Client: A lone tryptophan sits in a loop near the end of my target, a helix-turn-helix transcriptional regulator from Bacilli. My nanobody is modelled against that region.

The target is: MSNSLGERVRQKRLSLNLTVQELAQKADVSASYIYAIESGQRGSRIEKLSKIAKALETSLPDIWPYDA

The starting nanobody is: DVQLVESGGGLVQAGGSLRLSCAASGFTFSDYFMYWGRQAPGKGREWVSGIDPDGDPLAYASSVKGRFTISRDNAKNTLYLQMNNLKPEDTALYYCVKIALSADYEVVTGILRLYWGQGTQVTVSS

Here is the predicted structure of the unmutated complex.
């Protein structure tokens, strides 16, 4: 499961030395939303994932597994 | 059938400008995030930028920030990339990219399916 959305979000967040709360604030979502995504407990709309990717200084296809 | 047809590439001197277009059909263009990607000779694909359904740009690759501008015209089903102050390292095949899922679709797991255009070649000479 190393290629899951939640795992990729978590790894990128950690590489930027961001807490969950800091990422949530940058992405304009709740901290509980980030926790639920990173743990794999909920999905996310593409719109919010794109805001999260922007807050991580990257793009959605970089943080979500895609077919080549 | 989803179709993405890029145009506007060509040979240009360093410092010059080009505007790329992507004509989209086969889906409700205004519901989707759209992206530009590129692949330089002998290199892997690189994401250039994306744009939300309302026309607000997403992150730009650091190598193009300040020089490239992504935009869209939802009435014309067209995605654009304005490229200014071009450099030889911008030489690449540029692709219009659509994510399979609309902006309001909820995802939990799986692989993000992408549709890629055929690409338009940009060659920047020094």
């Amino acid at each position: 499961m190393s290629n899951s959305l939640g795992e990729r979000v978590r790894q990128k967040r950690l590489s930027l030395n961001l807490t969950v709360q800091e990422l949530a604030q940058k992405a304009d979502v709740s901290a509980s939303y980030i926790y639920a995504i990173e743990s794999g407990q909920r999905g996310s709309r593409i719109e919010k994932l794109s805001k999260i990717a922007k807050a991580l200084e990257t793009s959605l296809p970089d943080i979500w597994p895609y077919d080549a | 059938d989803v179709q993405l047809v890029e145009s506007g590439g060509g040979l240009v001197q360093a410092g010059g400008s080009l505007r790329l277009s992507c004509a989209a059909s086969g889906f409700t263009f205004s519901d989707y995030f759209m992206y530009w990607g590129r692949q330089a000779p002998g290199k892997g694909r690189e994401w250039v930028s994306g744009i939300d359904p309302d026309g607000d740009p997403l992150a730009y690759a650091s190598s193009v920030k300040g020089r490239f501008t992504i935009s869209r015209d939802n009435a014309k089903n067209t995605l654009y990339l304005q490229m200014n102050n071009l450099k030889p390292e911008d030489t690449a095949l540029y692709y219009c990219v659509k994510i399979a899922l609309s902006a309001d679709y909820e995802v939990v797991t799986g692989i993000l399916r992408l549709y890629w255009g055929q690409g338009t070649q940009v060659t920047v000479s020094s």

Consultant: That tryptophan is Trp64, counting sequentially along each chain rather than by an antibody scheme. The nanobody's CDR3 runs along the target from Gly43 to Glu47, then past Trp64 to Asp67. CDR1, CDR2 and framework Trp47 cover the neighboring helical surface. All the structures and binding effects here are computed predictions, not laboratory measurements.

Client: Each candidate mutates the parent, meaning the best nanobody so far. What does Leu112→Phe in CDR3 do?

Consultant: It is predicted to weaken binding. Leucine rests against the target's Trp64 and Tyr66, while its backbone hydrogen-bonds to those of Pro65 and Asp67. Phenylalanine leaves no reliable binding arrangement, perhaps because its rigid ring is too bulky there.

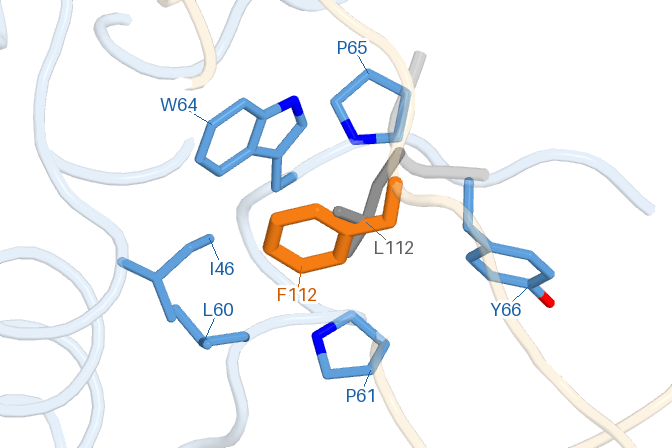
Leu112→Phe near target Trp64 and Tyr66, with the old side chain gray, the new one orange and target residues blue. Here and below, any dashes link polar atoms that lie close in one sampled model; only those that persist from model to model count as bonds in the text.

Client: And Leu112→Val with Ser102→Leu?

Consultant: Predicted binding weakens, and the placement is again uncertain. Valine may be too short to fill leucine's space, but the change at 102, where serine only grazes the target's Ile46, could also be responsible.

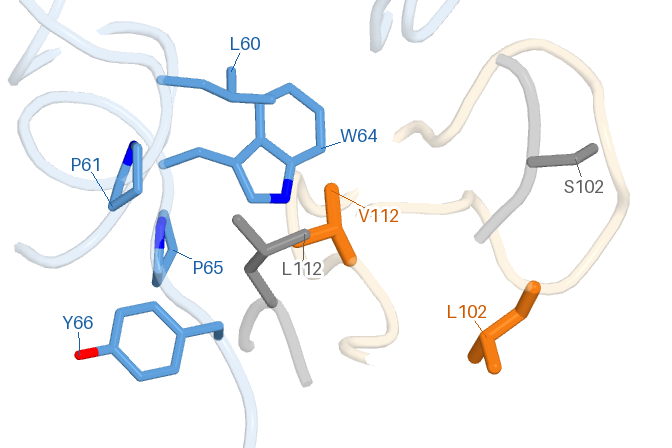
Leu112→Val and Ser102→Leu, shown with target Leu60, Pro61, Trp64 and Tyr66.

Client: What about Val107→Ile?

Consultant: Expected binding is about the same, so the parent stays. Both residues lie against the target's Ile46 and Trp64 and pair backbones with Ser44. Nanobody Tyr35 gains a hydrogen bond to target Leu60's backbone, without evident benefit.

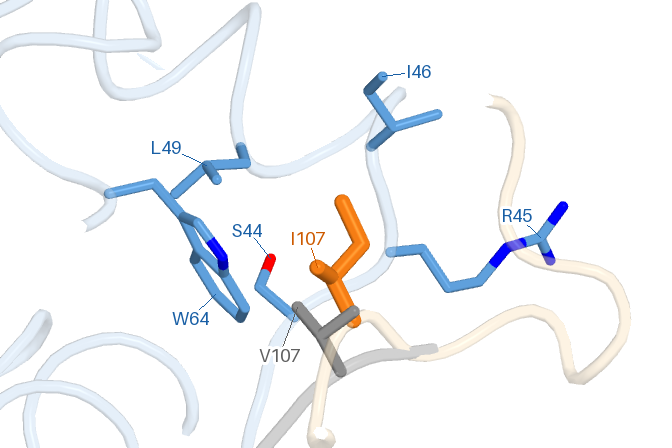
Val107→Ile beside target Ser44, Ile46 and Trp64.

Client: Next is Ala103→Ile, also in CDR3.

Consultant: That is predicted to weaken binding. Alanine forms a backbone hydrogen bond with the target's Glu47, while the mutant cannot be placed dependably. A branched side chain may crowd this close approach of the two chains.

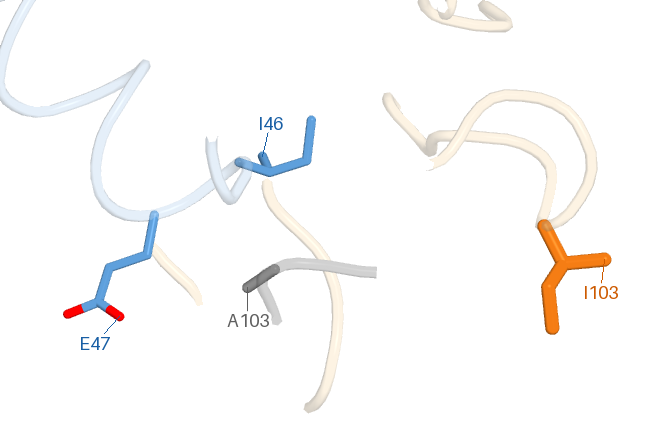
Ala103→Ile laid onto the parent's pose, near target Ile46 and Glu47.

Client: How does Phe33→Ile in CDR1 fare?

Consultant: It is predicted to strengthen binding and becomes the parent. Phenylalanine touches the target's Ile46, Glu47 and Ser50; isoleucine keeps only Ile46. However, nanobody Tyr35 now leans on target Leu60 and hydrogen-bonds to its backbone, and nanobody Leu58 meets Lys54. The smaller residue may let its neighbors settle closer.

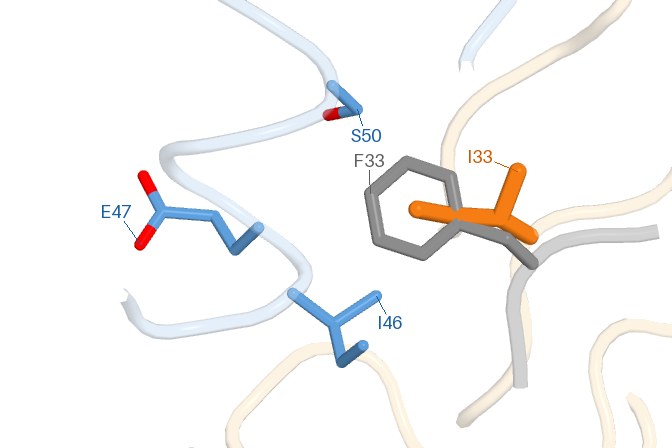
Phe33→Ile facing target Ile46, Glu47 and Ser50.

Client: And Glu106→Tyr in CDR3?

Consultant: Predicted binding strengthens, so this is carried forward. Glutamate forms a salt bridge with the target's Arg42 and touches Ser44. Tyrosine gives up the bridge, but lies over Gly43 and Ser44 and hydrogen-bonds to Gly43's backbone. Glycine leaves its backbone exposed, which may suit a flat ring. Nanobody Ala103 loses some packing against Glu47.

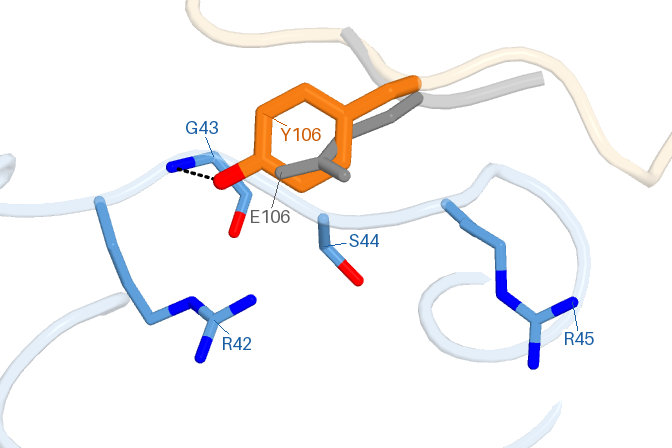
Glu106→Tyr alongside target Arg42, Gly43 and Ser44.

Client: What happens with Tyr106→Leu?

Consultant: The model expects weaker binding, so tyrosine stays. Leucine still covers the target's Gly43 and Ser44 but lacks the hydrogen bond. That suggests hydrophobic contact alone cannot replace the ring and its polar interaction.

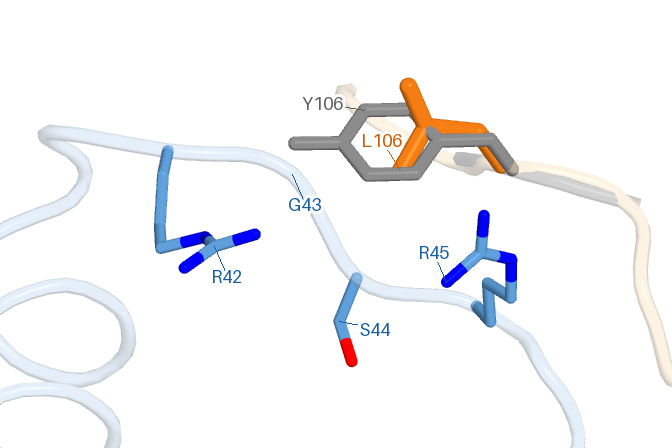
Tyr106→Leu over target Gly43 and Ser44.

Client: And Leu101→Thr?

Consultant: This CDR3 mutation is predicted to weaken binding. Both residues touch the target's Ile46, but the smaller, more polar threonine probably makes a poorer partner for that hydrocarbon side chain.

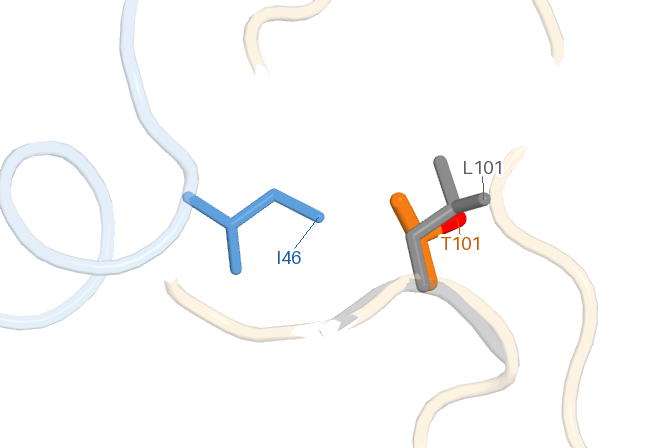
Leu101→Thr next to target Ile46.

Client: What of Leu114→Arg, late in CDR3?

Consultant: Binding is predicted to weaken sharply. Leucine sits against the target's Tyr66, and with arginine no trustworthy complex emerges. A long, charged side chain may be costly to bury there.

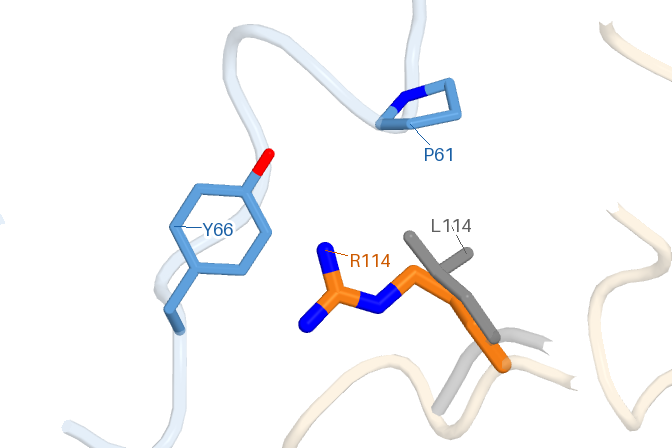
Leu114→Arg near target Pro61 and Tyr66.

Client: Suppose we combine Tyr35→Trp and Val108→Thr?

Consultant: The pair weakens predicted binding. Tryptophan touches the target's Leu60 and Pro61 but loses tyrosine's Ser59 contact and its hydrogen bond to Leu60. Nanobody Trp47 also leaves Tyr66, and Leu112 leaves Pro61. Threonine keeps valine's Gly43 contact, so I suspect the larger ring, though it is not tested alone.

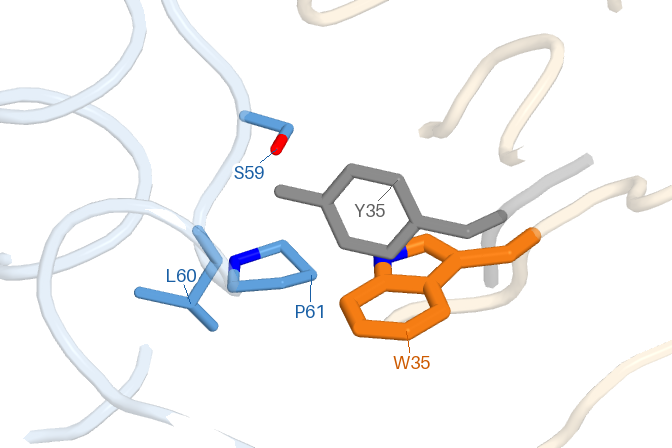
Tyr35→Trp against target Ser59, Leu60 and Pro61.

Client: How about Val108→Gly with Ile111→Pro?

Consultant: Together they are predicted to weaken binding. Glycine loses the target's Gly43 and only brushes Trp64, while proline keeps isoleucine's contacts with Tyr66 and Asp67. Nanobody Val107 reaches Leu49, but Ile33 leaves Ile46, and backbone hydrogen bonds from Ala103 to Ile46 and Leu112 to Asp67 disappear. Either mutation could be reshaping the loop.

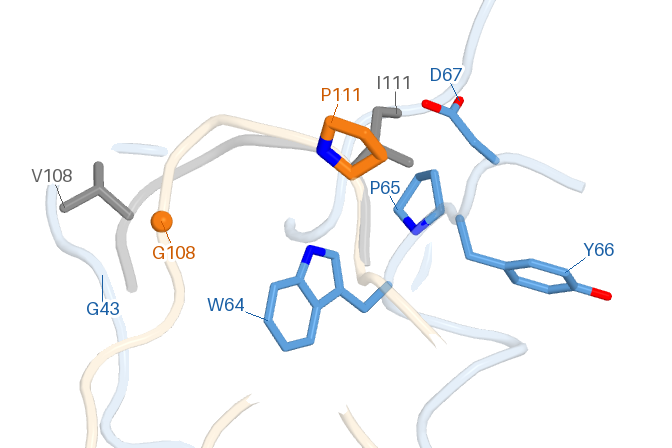
Val108→Gly and Ile111→Pro with target Gly43, Trp64, Tyr66 and Asp67.

Client: And Leu101→Ile with Gly110→Pro?

Consultant: Predicted binding becomes much weaker. Position 101 still touches the target's Ile46, and the backbone at 110 still hydrogen-bonds to Trp64, so the contacts do not explain it. Proline may strain a bend that glycine allows, or isoleucine may fit less well.

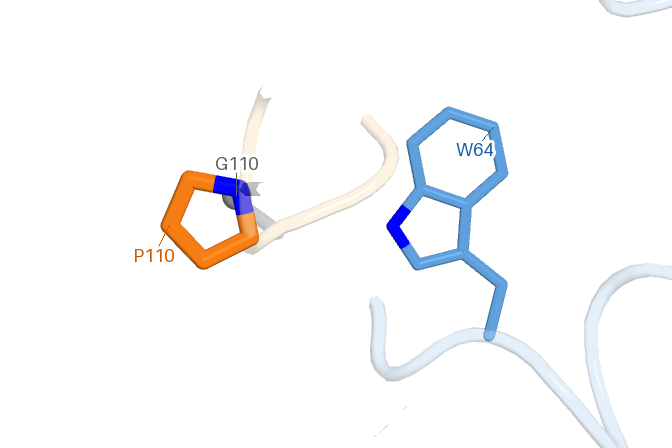
Gly110→Pro beside target Trp64.

Client: What does Ile111→Leu do?

Consultant: Predicted binding is essentially unchanged, and the parent stays. Leucine touches the target's Pro65 and Asp67 rather than Tyr66 and Asp67. Nanobody Leu112 loses its backbone hydrogen bond to Asp67, which therefore looks dispensable.

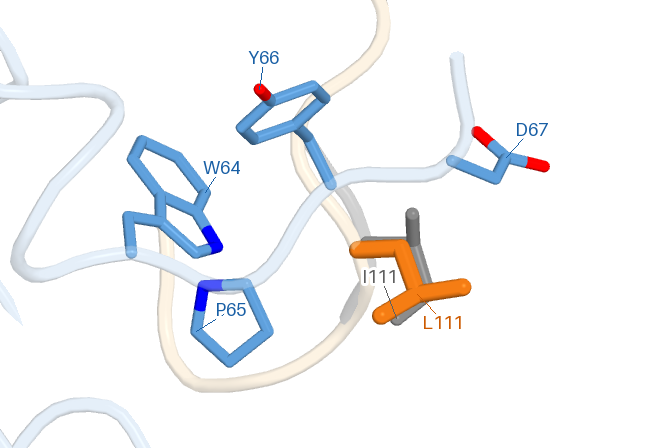
Ile111→Leu near target Pro65, Tyr66 and Asp67.

Client: Then Tyr35→Ser with Leu101→Met?

Consultant: This candidate is predicted to weaken binding. Serine makes no lasting contact where tyrosine engages the target's Ser59, Leu60 and Pro61, and nanobody Trp47 loses Tyr66. There are gains: methionine reaches Trp64 as well as Ile46, nanobody Tyr105 meets Ile46, and nanobody Asp52 forms a salt bridge with Lys51. Losing tyrosine plausibly outweighs them, but the two mutations cannot be separated.

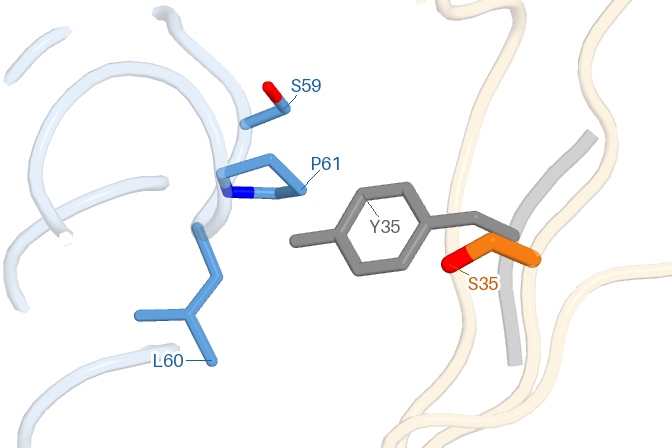
Tyr35→Ser opposite target Ser59, Leu60 and Pro61.

Client: What about Val108→Thr with Thr109→Gly?

Consultant: They are predicted to strengthen binding, and both enter the parent. Position 108 now only skims the target's Gly43, and 109, previously without a stable contact, just brushes Trp64. The salt bridge from nanobody Asp52 to target Lys51 appears here too. Such light contacts explain little; glycine may ease the CDR3 turn, though neither mutation can take sole credit.

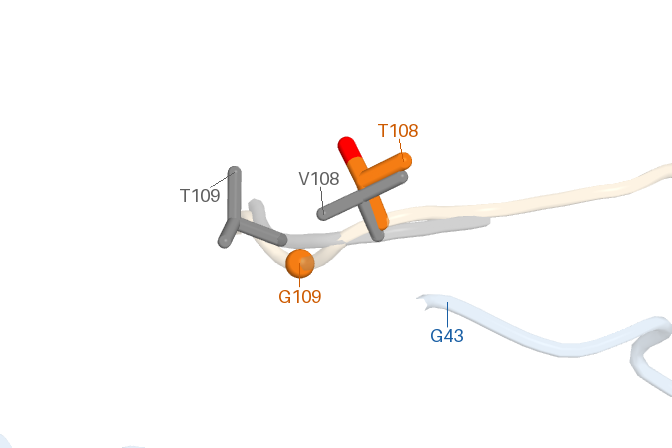
Val108→Thr and Thr109→Gly near target Gly43.

Client: And Ser102→Pro with Ile111→Arg?

Consultant: Stronger binding is predicted, making this the new parent. Isoleucine simply rests on the target's Pro65, Tyr66 and Asp67, whereas arginine forms a salt bridge with Asp67 and hydrogen-bonds to Tyr66's backbone. Nanobody Leu112 gains Leu60 but loses its backbone bond to Asp67. The charge pairing is a plausible cause, although proline, which like serine hardly meets Ile46, may help by stiffening the loop.

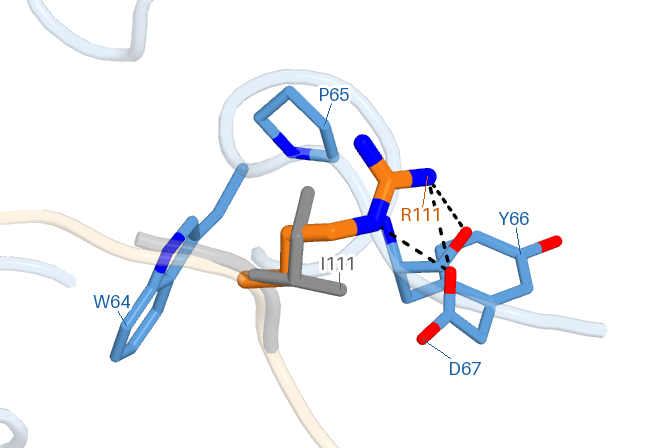
Ile111→Arg beside target Tyr66 and Asp67.

Client: How do Pro102→Phe and Leu114→Tyr fare?

Consultant: They are predicted to weaken binding greatly. Phenylalanine still only grazes the target's Ile46, while tyrosine adds Pro61 to the Tyr66 contact. Nanobody Asp104 gains a salt bridge with Arg45, and Leu112 regains its Asp67 bond. However, Tyr35 loses packing on Ser59 and Leu60, and Leu112 leaves Pro61. The new tyrosine may displace these neighbors, though losing proline could also matter.

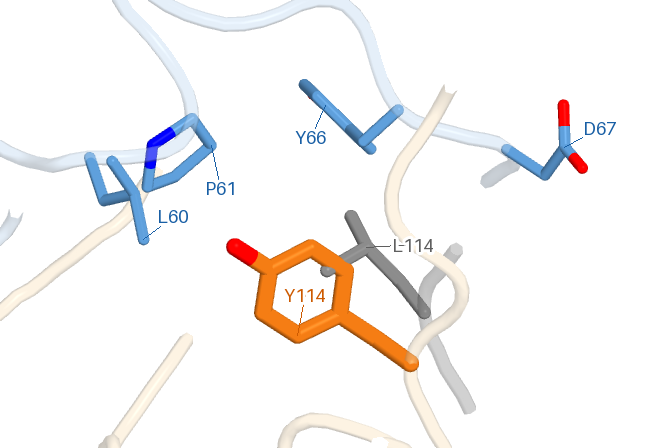
Leu114→Tyr near target Leu60, Pro61 and Tyr66.

Client: Which design comes out best overall?

Consultant: The one carrying Phe33→Ile, Ser102→Pro, Glu106→Tyr, Val108→Thr, Thr109→Gly and Ile111→Arg. It is predicted to bind far more strongly than the starting nanobody, with a confidently modelled interface.

Its sequence is: DVQLVESGGGLVQAGGSLRLSCAASGFTFSDYIMYWGRQAPGKGREWVSGIDPDGDPLAYASSVKGRFTISRDNAKNTLYLQMNNLKPEDTALYYCVKIALPADYYVTGGRLRLYWGQGTQVTVSS

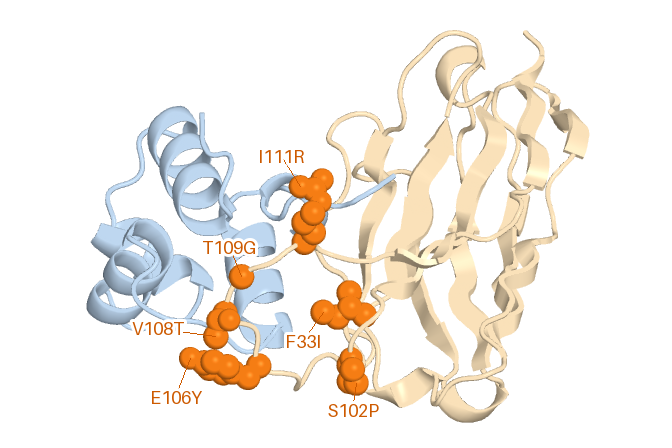
The final complex, with the target pale blue, the nanobody pale orange and side chains that differ from the start as orange spheres.

Client: So what does this target want from a binder?

Consultant: The predictions favor well-fitted hydrophobic side chains on the target's Ile46, Leu60, Pro61, Trp64 and Tyr66. In the nanobody, that means leucine at 101, 112 and 114, valine or isoleucine at 107, and Trp47 alongside. Tyrosines at 35 and 106 combine packing with hydrogen bonds to the backbone of target Leu60 and Gly43. Isoleucine is preferred over phenylalanine at 33.

They also favor a CDR3 whose backbone pairs with the target's Ser44, Ile46, Glu47 and Pro65. The best design keeps a small alanine at 103, has glycines at 109 and 110, and sets Arg111 against target Asp67, though the support for those glycines and that arginine comes from paired mutations.

Avoid extra bulk at nanobody positions 103 and 112, threonine at 101 and arginine at 114, and be wary of replacing Tyr35 or putting proline at 110. New salt bridges do not guarantee stronger predicted binding: the candidates that gain one while losing Tyr35's packing both fall behind their parents.